A minibinder against a Methanospirillum phosphatase-domain protein

The target was a tyrosine specific protein phosphatases domain-containing protein from Methanospirillum, or possibly one domain of it: MPGRYESITEFDARILRLSIRHVVCLTPIKEVIDKSPDYYSSISTGKHPWLFHHFPISDYGVPDDRDTFLFLSELMAKSIFAGDAVLVHCGAGIGRTGTFAIVLVMALGMSRQDGAAAVRMADAEPEGMGQRVLIDWCADELRKKSEIEETCKSE

The starting design was a minibinder of 92 residues: RRRRRGLIFRIILGSDSGSDREIELRPSLEYDARRGRYRVIYDVRARSARGRRRRVPAKDLSEAELDAYLASLPPAARRFLRRLLAALRRER

Structure prediction before any mutation:
């Protein structure tokens, strides 16, 4: 989301300069309105030069729909392979953001342990057991997909 | 003067304080002649870190699996990794 002293015009320019194609917002809409009314106006009109993906997660919470959460991370991984950068944010940018970032780097091929370490280097980490369990579930699902793919190719 | 740029995978972690953090993944390719396998390795850097870096594996592939993997990638990533493969093969 835009910084405290950053206009929406400056935010859009920064997004384009960084080659960010996708913005993943994990923030519930009420929290967005409270923290950044101009950002809310921008996403509501759809008149921005980047793609908005809203997947709201309560502070310290987990998504109700784990399958869509994992699918979104896999979609963002494909965009990254295509040369785009991805911005993910929540409120503080630690728990919910860290959780999505770990799943995203796992979708890029990292192990769960290496992914958590990489995200920790950027000062983000899962907050609470629910987020850690979600990451474990995503890791298992990604491993299952990889094993199925290998079996089909070997036959 | 232009220098060739490597492929960099970038994830930006935003916050309401306006202080963004960034994770960069720089892919490289290694060959293990004993096993006849290729490894895609990421050099991982965090922009907010005090020079912290990690090298982590991403893929471990036979020759045939590598060809399929490269074909599955979008053009930019495919071209970059094929250049790395060509360079690696010249060293062998």
């Amino acid at each position: 989301m835009p910084g405290r002293y950053e206009s929406i015009t400056e935010f859009d320019a920064r997004i384009l300069r960084l080659s960010i194609r996708h913005v993943v917002c994990l923030t519930p809409i009420k929290e967005v309105i409270d923290k950044s009314p101009d950002y809310y106006s921008s996403i509501s009109t759809g008149k921005h030069p980047w793609l908005f993906h809203h997947f709201p997660i309560s502070d310290y919470g987990v998504p109700d729909d784990r399958d869509t959460f994992l699918f979104l991370s896999e979609l963002m991984a494909k965009s990254i392979f295509a040369g785009d950068a991805v911005l993910v944010h929540c409120g503080a940018g630690i728990g919910r953001t860290g959780t999505f970032a770990i799943v995203l780097v796992m979708a890029l091929g990292m192990s769960r342990q290496d992914g958590a370490a990489a995200v920790r280097m950027a000062d983000a980490e899962p907050e609470g057991m629910g987020q850690r369990v979600l990451i474990d579930w995503c890791a298992d699902e990604l491993r299952k997909k990889s094993e199925i793919e290998e079996t089909c190719k070997s036959e | 003067r232009r220098r060739r740029r490597g492929l960099i995978f970038r994830i930006i972690l935003g916050s309401d304080s306006g202080s963004d953090r960034e994770i960069e993944l720089r892919p490289s390719l290694e060959y293990d002649a004993r096993r006849g396998r290729y490894r895609v390795i990421y050099d991982v850097r965090a922009r907010s870190a005090r020079g912290r870096r990690r090298r982590v594996p991403a893929k471990d592939l036979s020759e045939a699996e590598l060809d399929a993997y490269l074909a599955s990638l979008p053009p930019a990533a495919r071209r970059f990794l094929r250049r790395l493969l060509a360079a690696l093969r010249r060293e062998r």

At the site, the binder's second strand paired backbone to backbone with target V86 and V88. Binder side chains rested against nearby target helices, from I80 and F81 through A101 and L108 to M121 and A122, and formed salt bridges with target R14 and D114. None of these binders was made or tested, and both structures and binding effects were computed. Each round mutated the best binder so far, called the baseline.

The first round changed A to W at position 76, which lowered predicted affinity. The alanine, in the binder's second helix, had only grazed target A82. Tryptophan lay against target F81 and G83, while binder L25 lost contact with target L108. The large ring may have won its local contacts at a cost to the wider fit.

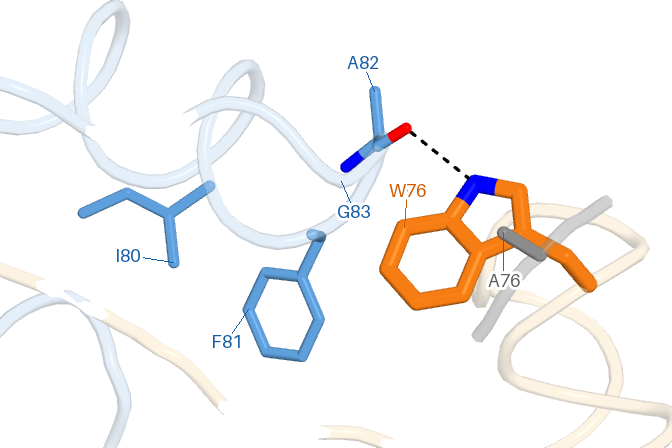
A to W at position 76, with the old side chain gray, the new one orange and target I80, F81, A82 and G83 blue. The close-ups each come from a single predicted structure, whose polar contacts are dashed; the description keeps to bonds found in a majority of the models.

Benchmarked against the baseline, A to F at position 49 ranked about equally for predicted binding. Neither side chain made a lasting target contact from this loop, so the ring apparently had nothing to bury itself against. Alanine was kept.

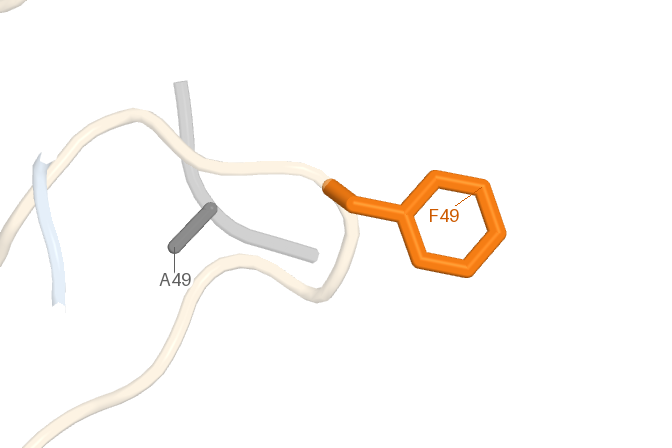
A to F at position 49, with the old binder overlaid on the new pose and no target residue near enough to draw.

With S to F at position 48 in place, the binder appeared to match the baseline in modelled binding. Serine's hydrogen bond to target D123 disappeared, and phenylalanine found no steady partner. The previous round had also lost that bond without penalty, suggesting that it contributed little. The starting design remained the baseline.

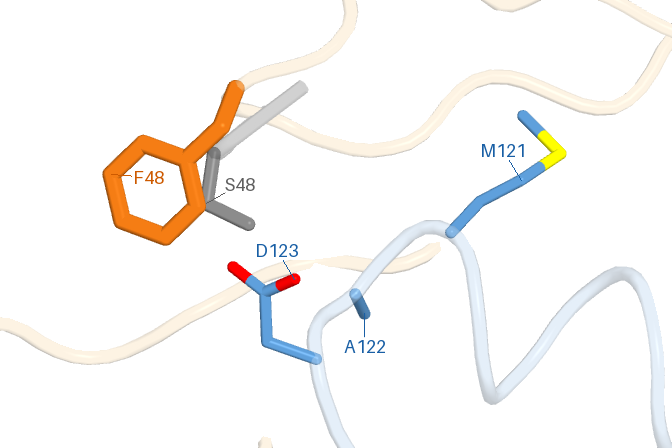
S to F at position 48, near target M121, A122 and D123.

For L to F at position 13, the computed result was tighter binding. From the pairing strand, leucine had reached target T97 and A101. Phenylalanine kept both and extended to target V119, A122 and A124, although binder I23 gave up its contacts with V119 and A122. The larger, flat side chain probably filled a mostly nonpolar pocket that leucine had left partly empty. This variant became the baseline.

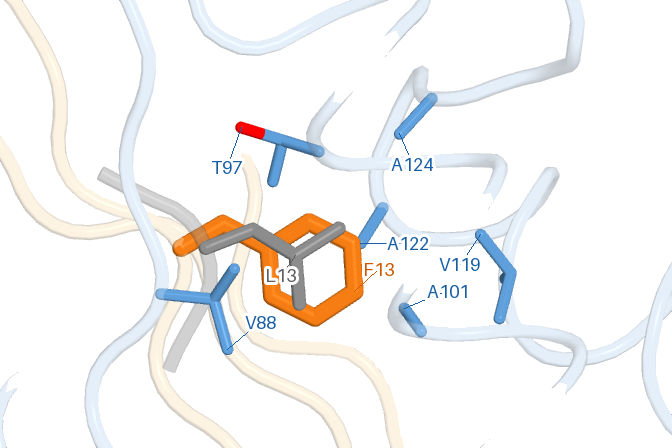
L to F at position 13, among target V88, T97, A101, V119, A122 and A124.

Changing F to R at position 80 sharply lowered predicted affinity. The binder's phenylalanine had rested on target F81, whereas arginine merely brushed target G83. A flexible, charged side chain was probably a poor replacement for a ring covering an aromatic surface.

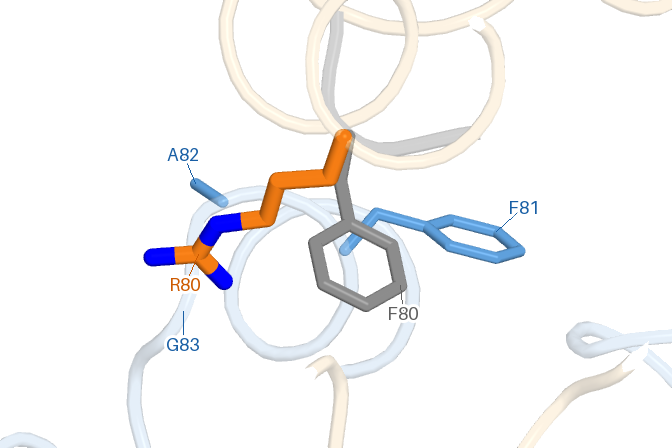
F to R at position 80, near target F81, A82 and G83, with the old binder overlaid on the new pose.

Set against the baseline, P to Y at position 75 ranked lower for predicted binding. Proline, at the start of the binder's second helix, had nestled against target K145, S146 and E149. Tyrosine kept only E149, and binder R79 lost its salt bridge to that residue. Proline's compact, rigid ring may have suited this close approach of two helices.

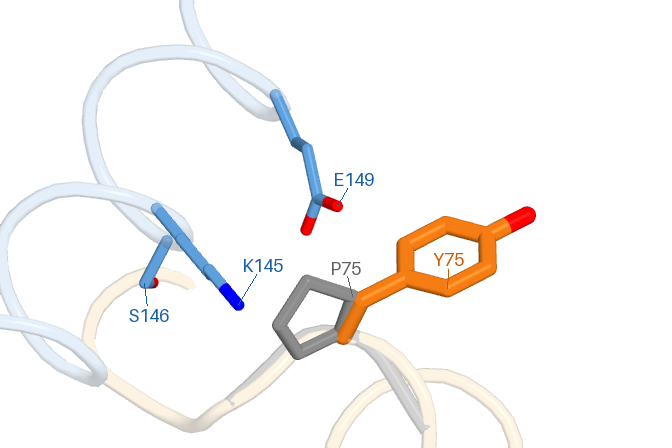
P to Y at position 75, beside target K145, S146 and E149.

With V to H at position 44, L to K at position 73 and A to R at position 76, the binder was predicted to underperform the baseline. Histidine preserved the contacts with target A118 and M121, and lysine added a hydrogen bond to the backbone of target G109. Arginine, however, brought its positive charge close to target K78. Repulsion was a plausible cause, but the round did not separate the mutations.

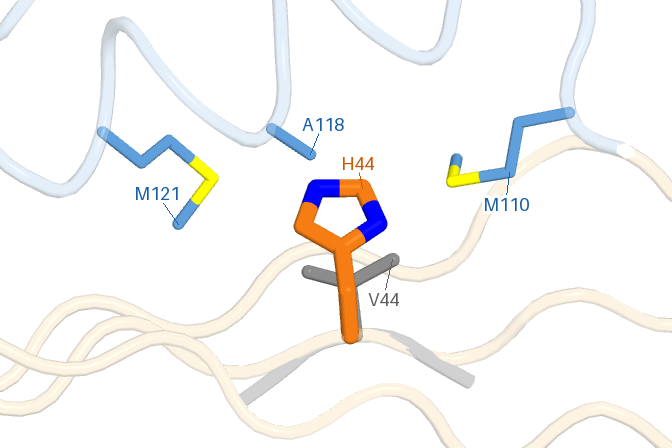
V to H at position 44, beside target M110, A118 and M121.

For V to G at position 44, the computed result was weaker binding. Valine, on the binder's fourth strand, had touched target A118 and M121, and glycine held neither. Valine also favors strand geometry, so its removal may have cost both nonpolar contact and local order.

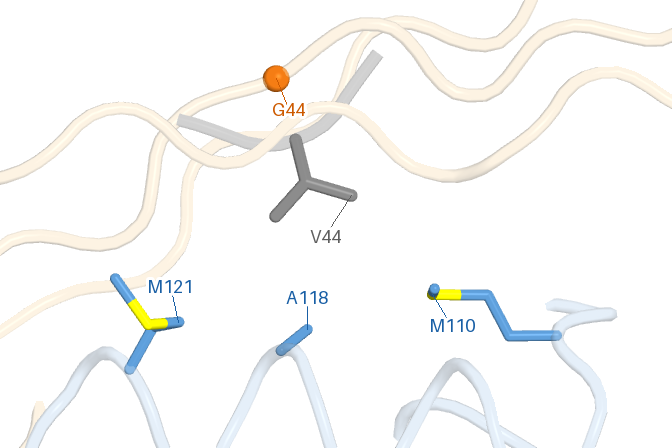
V to G at position 44, with target M110, A118 and M121.

Together, F to L at position 9, D to E at position 20 and Y to A at position 42 left predicted affinity about unchanged. Leucine retained target I80 and F81 but lost L108, glutamate moved the salt bridge from target R14 to R17, and alanine gave up target M110. Neither aromatic ring seemed essential, although gains and losses could have cancelled. The mutations were not carried forward.

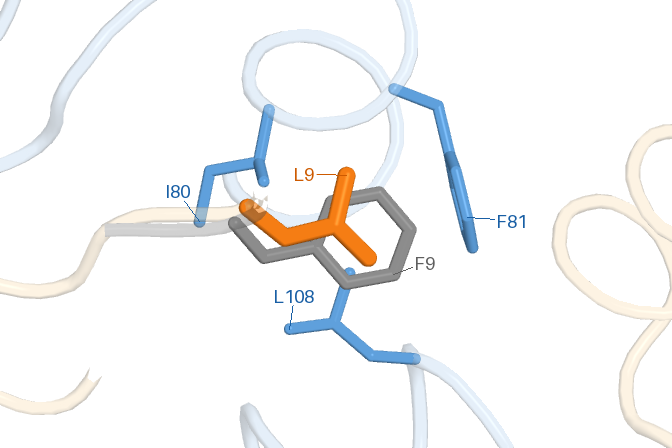
F to L at position 9, near target I80, F81 and L108.

Compared with the baseline, a variant with G to W at position 14, D to H at position 16 and V to L at position 44 ranked lower for predicted binding. Tryptophan kept the backbone pairing with target V88 and added contacts with target M1, P2 and H89, while leucine kept valine's partners. Histidine traded a salt bridge with target R4 for a hydrogen bond to the backbone of target A92. Either the lost charge or the added bulk could have been responsible.

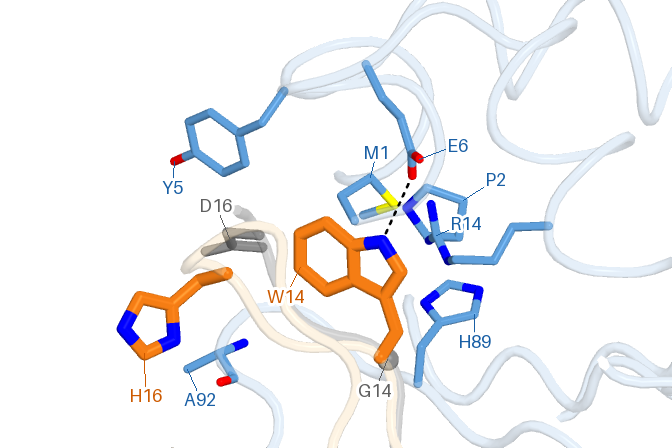
G to W at position 14 and D to H at position 16, with target residues including M1, P2, H89 and A92.

Carrying S to D at position 17, the binder appeared level with the baseline in computed binding. Serine had skimmed target Y5, and aspartate skimmed target R4 without forming a salt bridge. Simply placing a charge near its opposite seemed insufficient, and serine stayed.

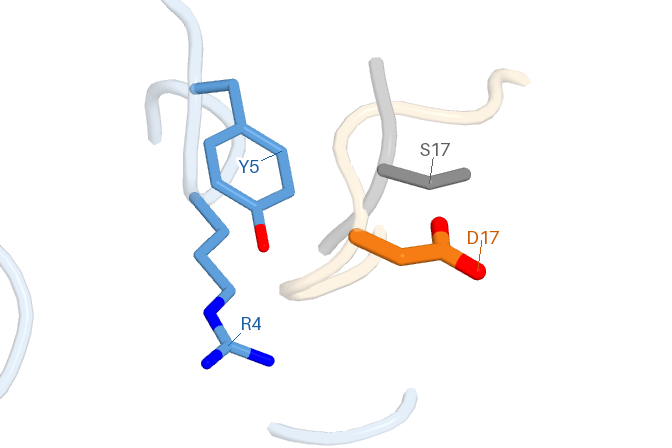
S to D at position 17, near target R4 and Y5.

For Y to S at position 69, the computed binding was far weaker. Tyrosine, in the binder's first helix, had made only glancing contact with target G109, and serine made no steady one. That small loss did not explain the result. The ring may have supported the binder's own fold, which would fit the loss of the nearby hydrogen bond from the backbone of binder S72 to target S146.

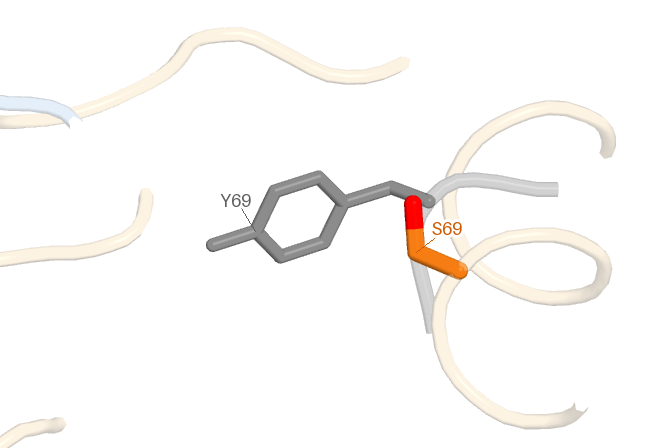
Y to S at position 69, with the old binder overlaid on the new pose and no target residue near enough to draw.

Changing Y to H at position 42 kept predicted affinity about the same. Both rings lay against target M110, so the smaller one apparently served as well. The baseline kept its tyrosine.

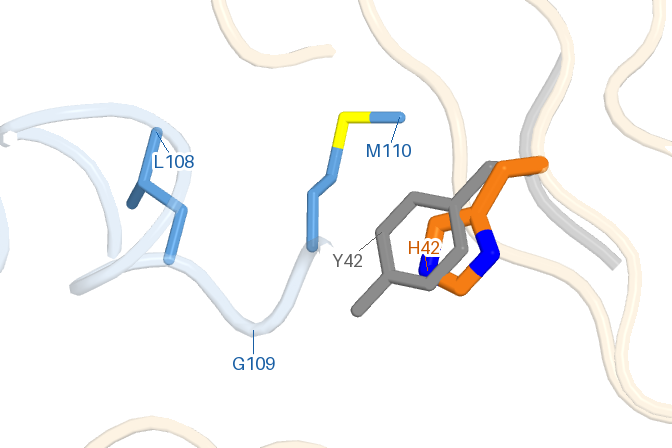
Y to H at position 42, beside target L108, G109 and M110.

Benchmarked against the baseline, F to A at position 9, S to A at position 15 and S to G at position 48 together ranked higher for predicted binding. Binder A9 gave up nearly all the ring's contact with target I80, F81 and L108, and position 48 stayed peripheral. Binder A15 kept a backbone hydrogen bond to target M1 and settled against target C90 and A92. Nearby, binder G14 gained a backbone hydrogen bond to C90, and binder F13 reached target V88 and G98. The strand seemed to sit more snugly, though no single mutation could be credited. All three entered the baseline.

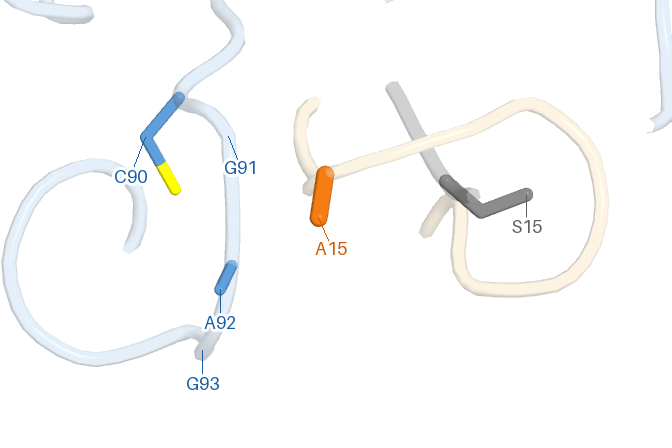
S to A at position 15, beside target C90, G91, A92 and G93.

With F to A at position 13, the binder was predicted to fall far short of the baseline. The ring had filled a pocket lined by target residues including I94, A101, V119 and A124, whereas alanine scarcely reached target V88 and T97. Binder G14 and A15 also lost their backbone bonds to target C90 and M1. Taken with the earlier leucine comparison, this suggested that filling the pocket anchored the strand.

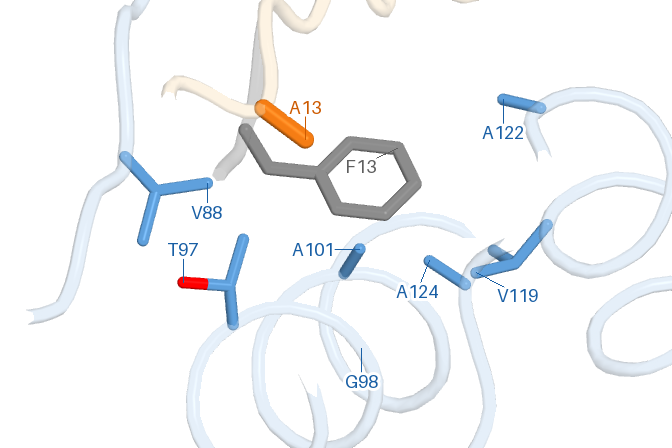
F to A at position 13, among target V88, T97, G98, A101, V119, A122 and A124.

For L to R at position 7, V to I at position 56 and F to H at position 80, the computed binding was weaker. Arginine added a hydrogen bond to the backbone of target F81, isoleucine reached target M110 and D114 where valine had made no lasting contact, and histidine stayed on F81. The more polar ring may have covered F81 less well, and binder G14 lost its bond to target C90, but the cause was not isolated.

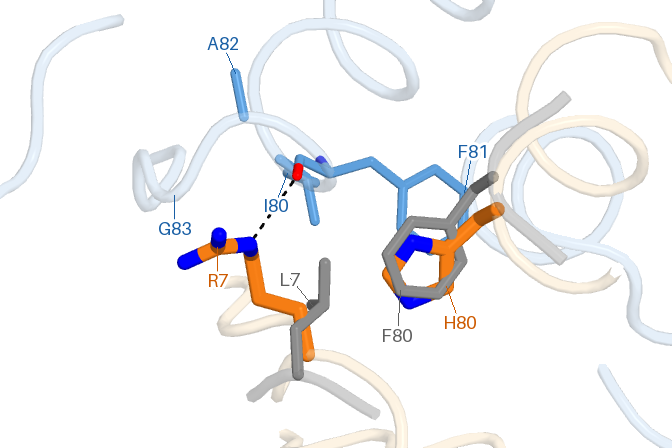
L to R at position 7 and F to H at position 80, near target I80, F81, A82 and G83.

Changing A to G at position 77 greatly lowered predicted affinity. Alanine's methyl group had fitted against target F81 and L108, and glycine left only faint contacts. Binder Y42 also lost its hydrogen bond and packing with L108. Glycine probably both opened a gap and loosened the binder's second helix.

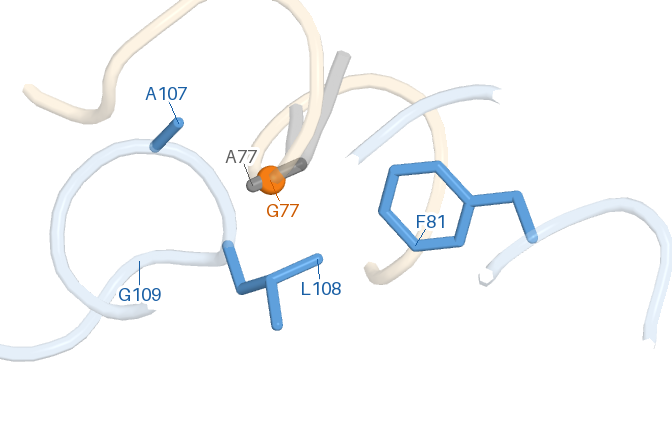
A to G at position 77, near target F81, A107, L108 and G109.

Against the baseline, a variant with G to L at position 14, D to E at position 20 and A to R at position 49 ranked far lower for predicted binding. Leucine touched target P2 and L87 but lost the backbone bond to target C90. Glutamate kept the salt bridge with target R14, while position 49 lost its backbone hydrogen bond to target D123. As with tryptophan, bulk at position 14 may have disturbed the strand, though neither was tried alone.

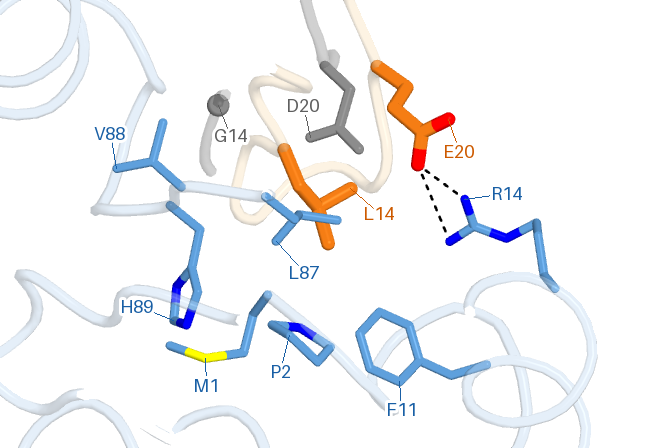
G to L at position 14 and D to E at position 20, with target residues including P2, R14, L87 and V88.

The best design overall carried F to A at position 9, L to F at position 13, S to A at position 15 and S to G at position 48. It had a confidently modelled interface and ranked far above the start for predicted binding: RRRRRGLIARIIFGADSGSDREIELRPSLEYDARRGRYRVIYDVRARGARGRRRRVPAKDLSEAELDAYLASLPPAARRFLRRLLAALRRER

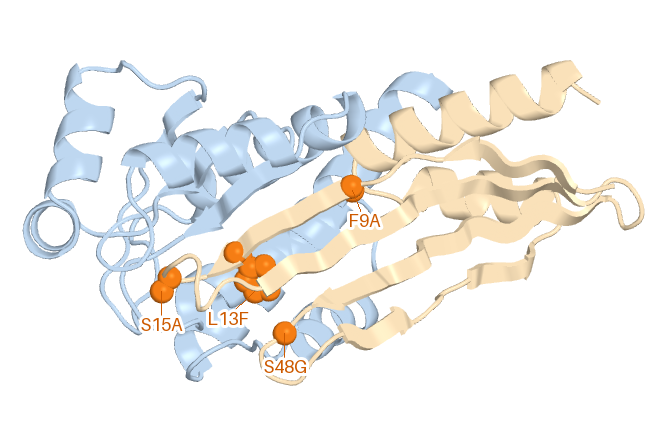
The final complex, with the target pale blue, the binder pale orange and side chains that differ from the start as orange spheres.

The predictions favored a binder strand paired with target V86, V88 and C90, with phenylalanine at position 13 filling the adjacent pocket. Small residues followed it in the best design, G14 and A15, though the evidence for them came from combined mutations. Around this core, the predictions favored nonpolar contacts: binder F80 on target F81, binder A77 against target F81 and L108, and binder V44 on target A118 and M121. They also favored keeping compact residues at binder positions 75 and 76, and tyrosine at 69 despite its slight contact. Binder positions 9, 17, 42 and 48 tolerated the changes tried. The predictions argued against shrinking positions 13, 44, 69 or 77 and against a positive charge at 80, and, less certainly, against bulk at 14 or a positive charge beside target K78.